# Shaping a nanobody against a tail assembly chaperone

A lone histidine stands out at this site on the tail assembly chaperone, surrounded by a mix of greasy and charged side chains on helices and loops. Every structure and outcome here is a computer prediction, untested by experiment.

Target: MAVKLGDAPKTIEHIVKFKGTGQRLVFKVAFRNFTSSQFQALVASEISLGNLLVELITSWDAEVPLTAQGFADLEDHYPGVCAGFLEAWHDARRVAIEGN

Starting nanobody: AVQLQASGGGFVQPGGSLRLSCAASGFTYRVVVSGWFRQAPGKEREFVSAISESGDSIYYADSVKGRFTISRDNSKNTVYLQMNSLRAEDTATYYCARIVFVRDPVTGTLWLRPVWGQGTQVTVSS

Folding the sequences together gives this model.
């Protein structure tokens, strides 16, 4: 079975959870569904993590804006959260490509 | 110093197989993904395959899906690309790469930076 471009959704809704002392951070995000080639072209040159996440997330239920500064502010309060969003994008995309 | 050493290239007939290896040494950066790109003469470098640090996320370019398999051995800090059913159009220099996090010590900004290995030549005989 071949998957054609245009069969996959343009965005993928995903719930991102972060572990800590208790269940403190849960985000509902809509991830942009880049193809593997599109994503790799984006990171093939140096890019800040904040700017990358602005490209990968189209909407979310967080109170901070979807901007590089918003991600910087979030990282200051929750070190590692931005890397966690990137990992969540990979997880969400894997499910969308594989179906179900 | 951080170094990526790609190996395993060579000559093979159409339909044949090769296994590329990419060993890393001196890595102190947190790795986001490890992968393979290729470049044929006169063409732009193109993505082939990538695998996340955890191994849970695996990506292939459409042109290689079903024929190539990426894997990793964390004990050897090595990423592999098994290439089966090789075709003439697979002829290229293959580069391994790792996308790593680098923190700018002045601004504190976290960056994703590609680290490239030297290429290994794959030639599928015509």
């Amino acid at each position: 079975m071949a998957v054609k471009l245009g069969d996959a959704p343009k965005t993928i809704e995903h719930i991102v959870k972060f572990k800590g002392t208790g269940q403190r951070l849960v985000f509902k995000v809509a991830f942009r569904n880049f193809t593997s080639s599109q994503f790799q072209a984006l990171v093939a040159s140096e890019i800040s993590l904040g700017n990358l996440l602005v490209e990968l997330i189209t909407s979310w239920d967080a109170e901070v804006p979807l901007t590089a500064q918003g991600f910087a502010d979030l990282e200051d309060h929750y070190p590692g959260v931005c890397a966690g969003f990137l990992e969540a994008w990979h997880d969400a995309r894997r499910v969308a490509i594989e179906g179900n | 110093a951080v170094q990526l050493q790609a190996s395993g290239g060579g000559f093979v007939q159409p339909g044949g197989s090769l296994r590329l290896s990419c060993a890393a040494s001196g890595f102190t950066y947190r790795v986001v993904v490890s992968g393979w790109f290729r470049q044929a003469p006169g063409k732009e470098r193109e993505f082939v395959s990538a695998i996340s640090e955890s191994g849970d996320s695996i990506y292939y370019a459409d042109s290689v899906k079903g024929r190539f398999t990426i894997s990793r051995d964390n004990s050897k800090n090595t990423v592999y690309l098994q290439m089966n059913s090789l075709r003439a159009e697979d002829t290229a220099t293959y580069y391994c790469a790792r996308i790593v996090f680098v923190r700018d010590p002045v601004t504190g900004t976290l960056w994703l930076r590609p680290v490239w290995g030297q290429g290994t030549q794959v030639t599928v005989s015509s």

Numbering runs sequentially along each chain, without an antibody scheme. At the start, the nanobody's CDR3 loop lies along target residues V43 to L49, while CDR2 faces the histidine, H90, and nearby R94. Each candidate edits the current lead, the best nanobody so far.

1. With V33H/L112K, predicted binding gets worse. Binder L112 nestles among target V43, L49 and L52, whereas the variant has no reliable placement. Burying a charged lysine there is a likely cause, though V33H may contribute.

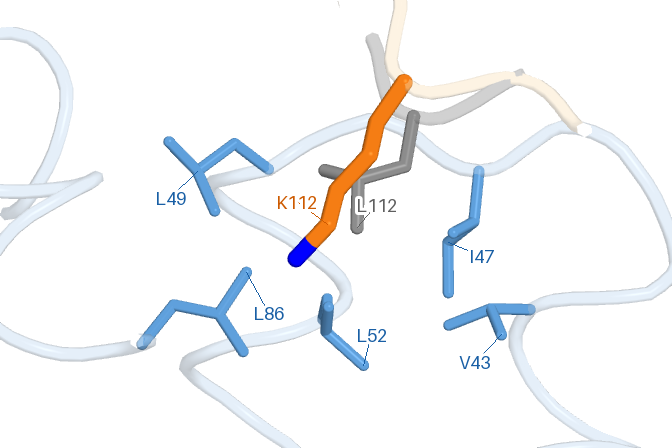
L112K overlaid on the earlier pose near target V43, L49 and L52, with the old side chain gray, the new orange and the target's residues blue. Throughout, dashed lines are the polar contacts of just the one model drawn; the text follows the consensus of the predictions, so the two can differ.

2. S52T, placed in the current lead, shifts predicted binding favorably. Serine makes no steady contact, but threonine rests against target H90, presumably helped by its extra methyl group. The edit is kept.

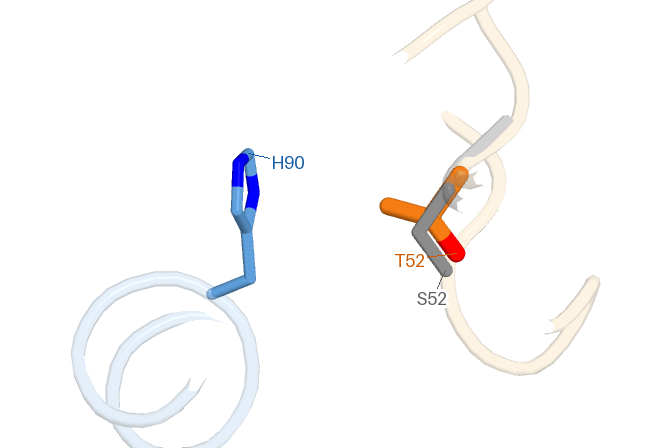
S52T beside target H90.

3. The modelled interaction of D56E/I99H/F101I gains greatly in strength. The longer E56 forms a salt bridge with target R94, despite acidic D91 nearby. H99 still touches target V43 and adds a hydrogen bond to its backbone, while I101 holds target L49 and A83 but releases L86. The new polar bonds may explain the gain, though no edit is isolated. All three carry forward.

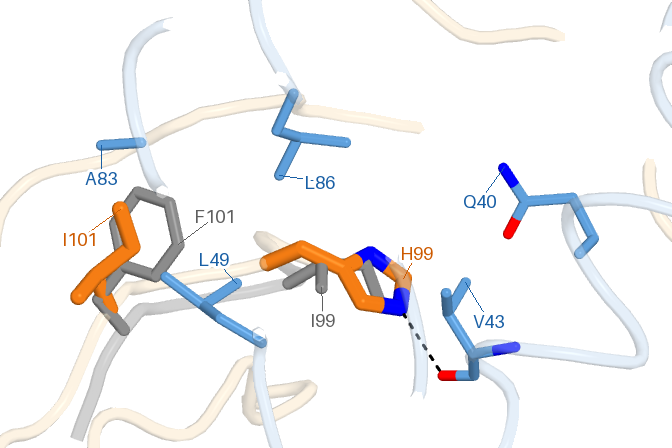
F101I and I99H near target V43, L49, A83 and L86.

4. R113E versus the current lead: the variant is predicted to bind far more weakly. Binder R113 forms a salt bridge with target E46. Reversing its charge probably turns attraction into repulsion, and no dependable pose remains.

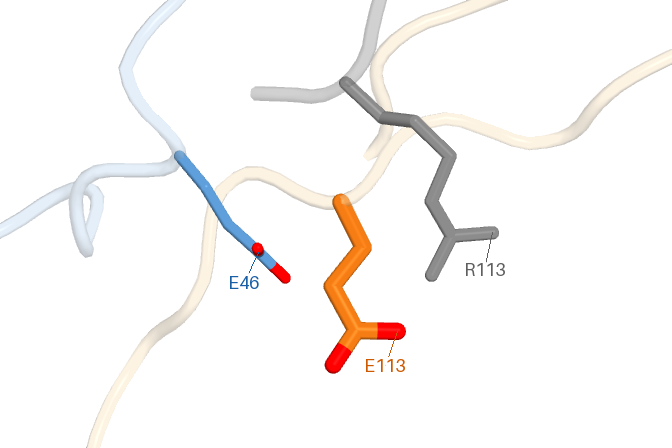
R113E beside target E46.

5. As for V33H/P114T, the nanobody is expected to bind much more loosely. H33 gains contact with target F39 and a hydrogen bond to H90, but position 114 leaves target S45, and binder H99 loses its backbone hydrogen bond to V43. Framework contacts slip too, so the losses seem to outweigh the additions.

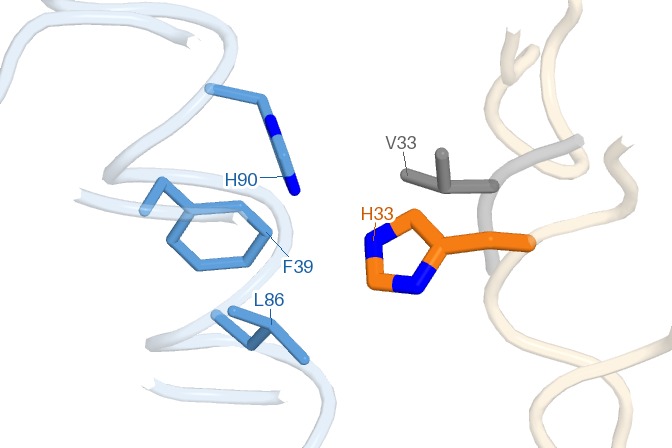
V33H near target F39, L86 and H90.

6. When it comes to Y59K/L110P, predicted binding gets better. Position 59 trades its hydrogen bond with target H90 for one with the backbone of R93, despite their like charges. P110 preserves leucine's contacts with target L49 and E75, and binder R103 gains a salt bridge to E75. Both edits enter the current lead.

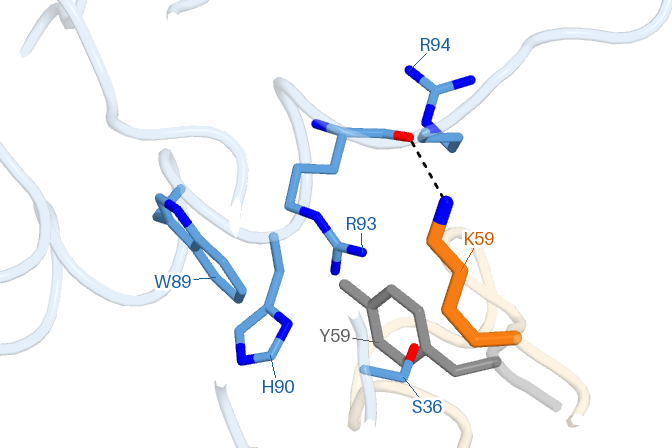
Y59K near target H90 and R93.

7. Adding V33D leaves computed binding about where it was. Valine only grazes target H90, and aspartate only grazes F39 and H90, so little changes at the interface. The current lead stands.

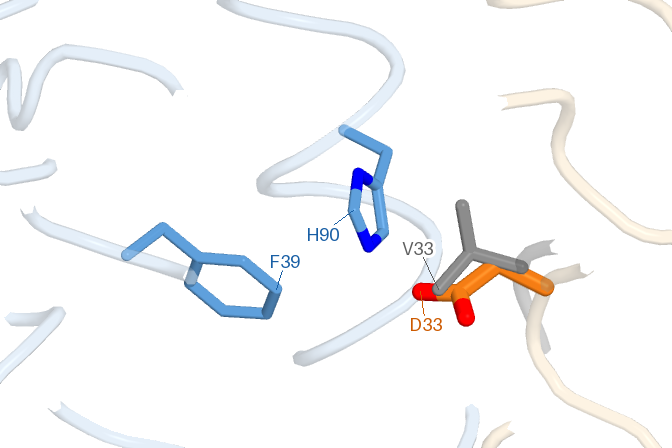
V33D near target F39 and H90.

8. The modelled interaction of T109H/W111N/L112I loses a great deal of strength, with no trustworthy pose. Binder T109 is peripheral, but W111 covers target E46, I47 and S48, and L112 meets V43 and L86. Removing the broad ring or moving leucine's branch point could each spoil that fit.

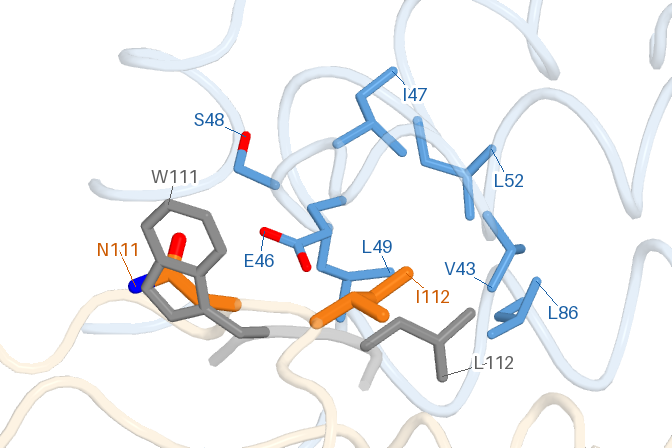
L112I and W111N near target V43, E46, I47 and S48.

9. Set K59E/P110F/P114F against the current lead, and it is predicted to bind far more weakly. The original residues touch target R93, L49, E75 and S45, but the variant cannot be placed with confidence. Swapping both prolines for bulky rings may distort CDR3, although the charge reversal could share the blame.

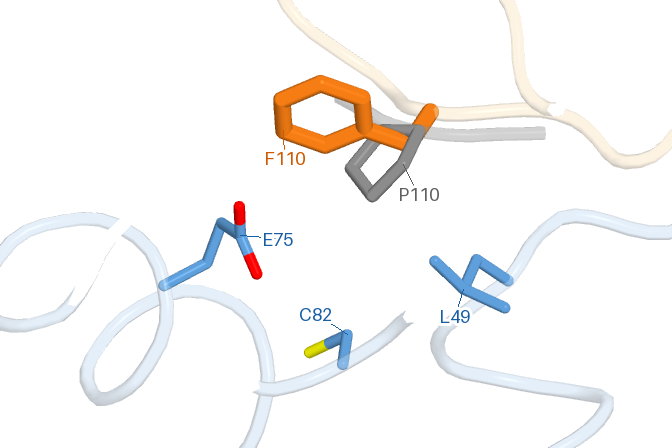
P110F near target L49, E75 and C82.

10. With K59R/P114A, the nanobody is expected to bind much like the current lead. R59 stays against target R93 without the hydrogen bond, while A114 adds a backbone hydrogen bond to target S45. These exchanges may cancel, and neither edit is kept.

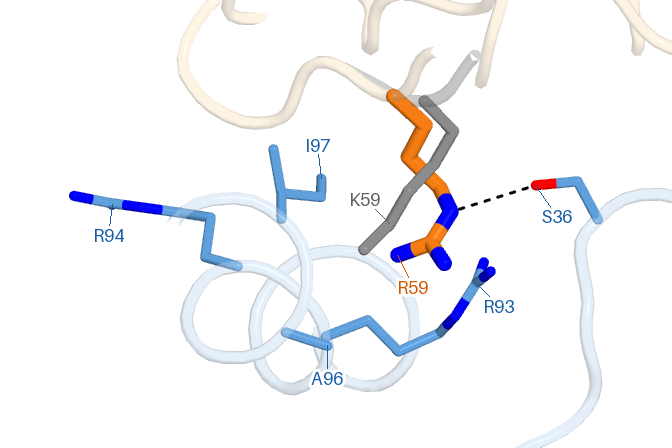
K59R near target R93 and R94.

11. For E56R/V102T, predicted binding stays about level. E56 only brushes target R94 in the current lead, whereas R56 forms a salt bridge with D91 and a backbone hydrogen bond with R94. Having both charges on this helix may let it accept either partner. Position 102 makes no steady contact either way, and the lead is unchanged.

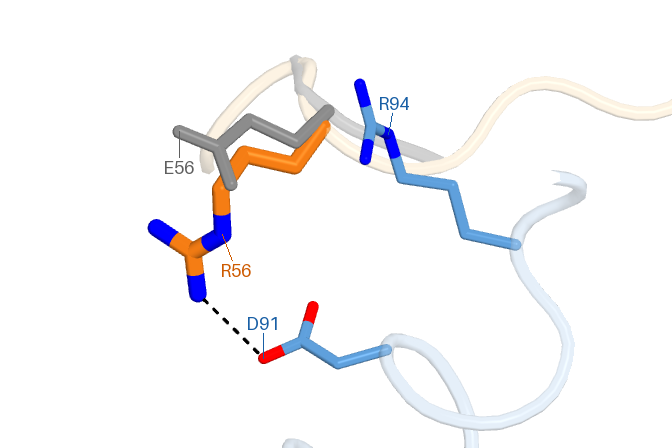
E56R beside target D91 and R94.

12. P110L, placed in the current lead, shifts predicted binding sharply for the worse. Leucine keeps the backbone hydrogen bond to target L49 and the same packing partners, but binder R103 loses its salt bridge to E75. This reversal isolates proline's value, which plausibly lies in holding the loop's shape.

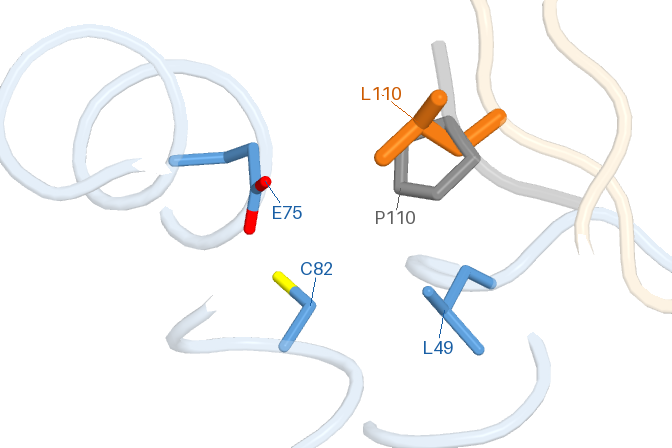
P110L near target L49, E75 and C82.

13. The computed interaction of H99D/P110L is far weaker than the current lead's. D99 loses histidine's hold on target V43, and the nanobody shifts, giving up contacts with S36 and Q40 as CDR1 meets E75 and G80. Since P110L is costly alone, aspartate's share is unclear.

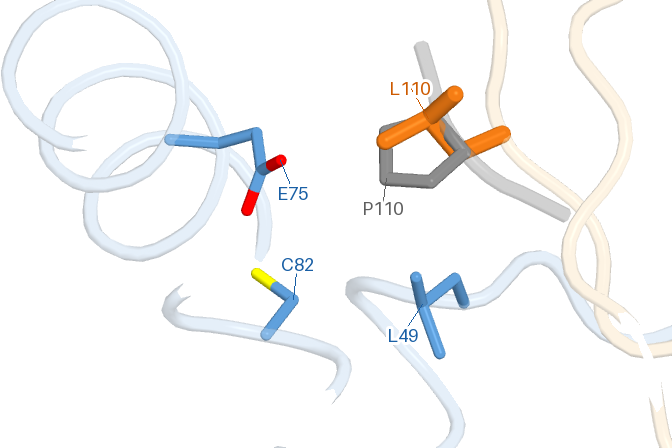
P110L in this candidate, near target L49, E75 and C82.

14. I101L/T109N/L112F versus the current lead: predicted binding is much weaker, and no convincing pose emerges. Binder I101 touches target A83, while L112 sits against V43 and L86. Both replacements remain hydrophobic, suggesting that shape matters here, though T109N cannot be excluded.

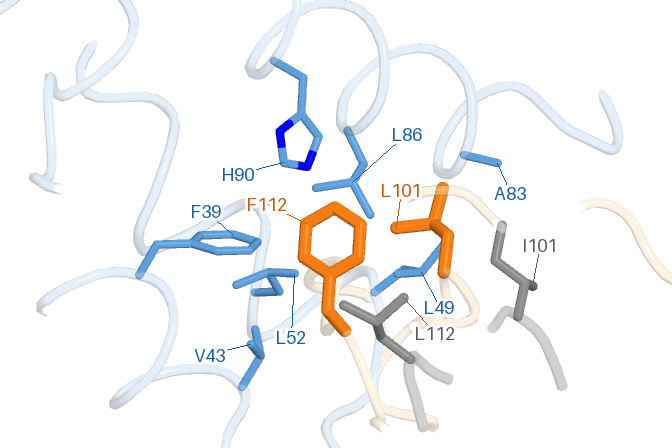
L112F and I101L overlaid on the earlier pose near target V43, A83 and L86.

15. As for V33N/L112Y, the nanobody is expected to bind far more loosely. Y112 keeps leucine's contacts and also reaches target L49 and L52, while N33 makes no steady contact. Elsewhere, binder V32, T52 and K59 lose packing against target L86, H90 and R93, so the larger ring may wedge the surfaces apart.

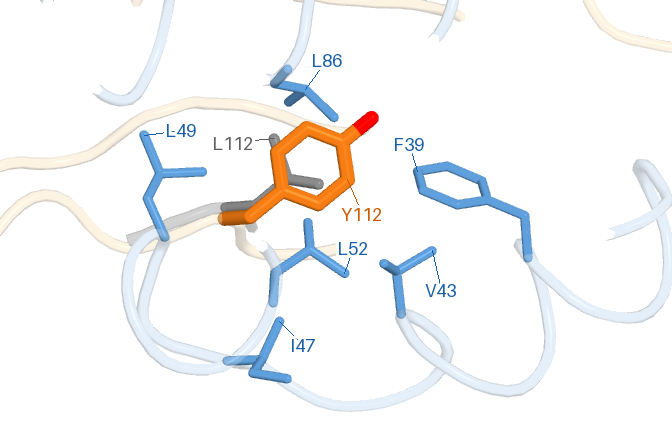
L112Y among target V43, L49, L52 and L86.

16. With L112H/P114Y, predicted binding gets much worse, and the pose becomes uncertain. A polar ring replaces the leucine facing target V43 and L86, and a bulky one replaces the proline beside S45. Either could unseat CDR3.

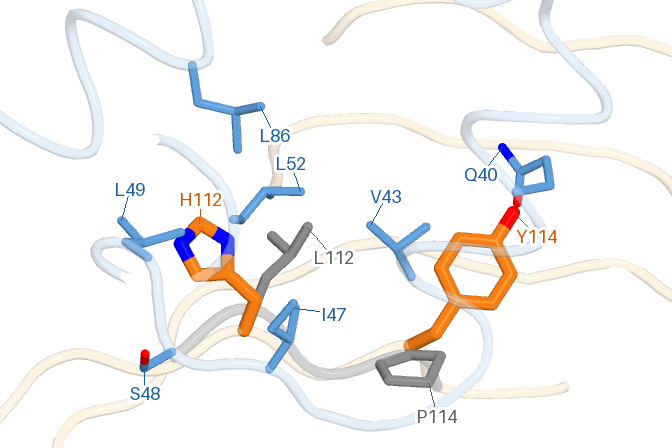
L112H and P114Y overlaid on the earlier pose near target Q40, V43 and L86.

17. Putting K59Y into the current lead leaves computed binding about the same. Tyrosine still touches target R93 but hydrogen bonds to H90 instead. The edit is not kept, though the tie suggests that L110P drives the gain in candidate 6.

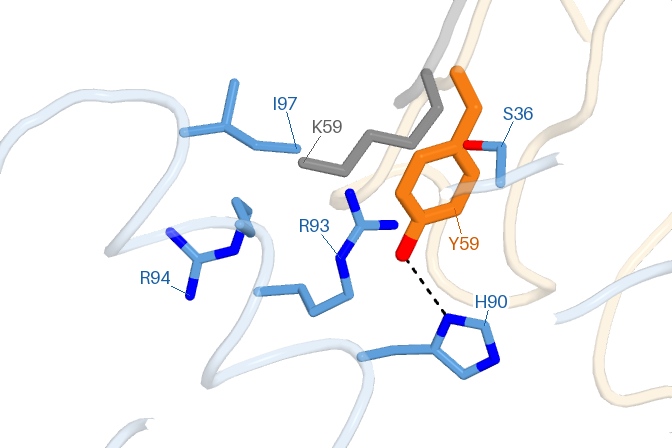
K59Y near target H90 and R93.

18. The modelled interaction of W111S loses much of its strength. Tryptophan spreads across target E46, I47 and S48, whereas serine reaches only E46. With nothing else edited, the lost coverage is the likely reason.

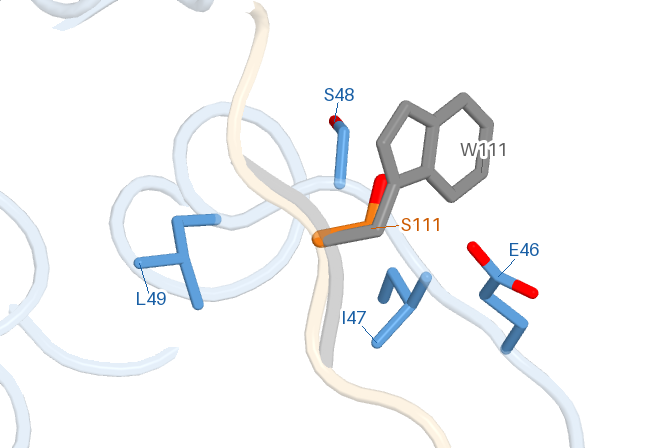
W111S beside target E46, I47 and S48.

19. Compare V33D/K59Y with the current lead, and the variant is predicted to bind tighter. Y59 leans on target S36 and H90 and hydrogen bonds to the latter, D33 merely skims F39 and H90, and binder L112 regains target L49. Each edit is neutral alone, and the contacts do not clearly explain their joint benefit. Both are kept.

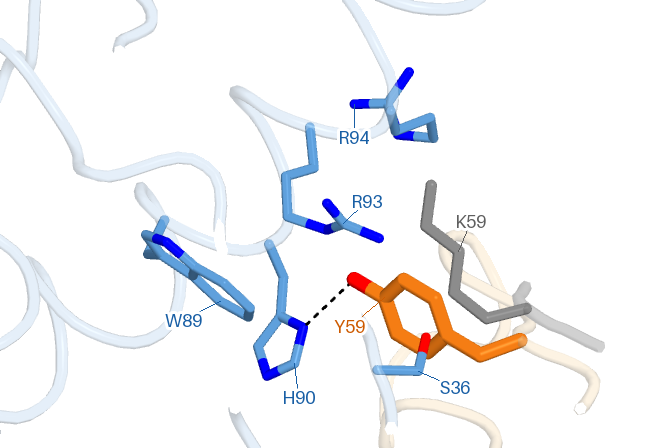
K59Y near target S36, H90 and R93.

Candidate 19 is the best overall. It differs from the start by V33D/S52T/D56E/I99H/F101I/L110P and is predicted to bind far better, with a confidently modelled interface.

Final nanobody: AVQLQASGGGFVQPGGSLRLSCAASGFTYRVVDSGWFRQAPGKEREFVSAITESGESIYYADSVKGRFTISRDNSKNTVYLQMNSLRAEDTATYYCARHVIVRDPVTGTPWLRPVWGQGTQVTVSS

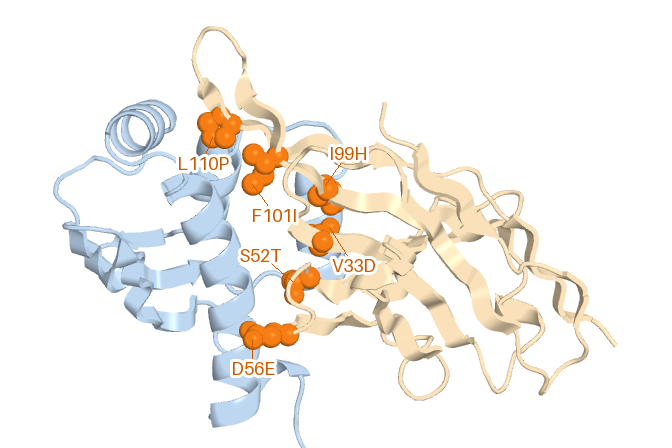
The final complex, with the target pale blue, the binder pale orange and side chains that differ from the start as orange spheres.

What does this target want? The predictions favor a CDR3 whose backbone hydrogen bonds to target I47 and L49. On the binder, they favor proline at 110, a broad tryptophan at 111, leucine at 112 for the hydrophobic patch, and a positive arginine at 113 opposite target E46. H99 and I101 fit well, though their benefit is seen only together with E56.

Around target H90, they favor threonine at binder position 52, and tyrosine at 59 paired with aspartate at 33. Position 56 appears to tolerate either charge.

The clearest things to avoid are leucine at 110, a small residue at 111 and an acid at 113. Every candidate that replaces L112, or puts anything larger than alanine in place of P114, also fares worse in the predictions, although those edits always come with others.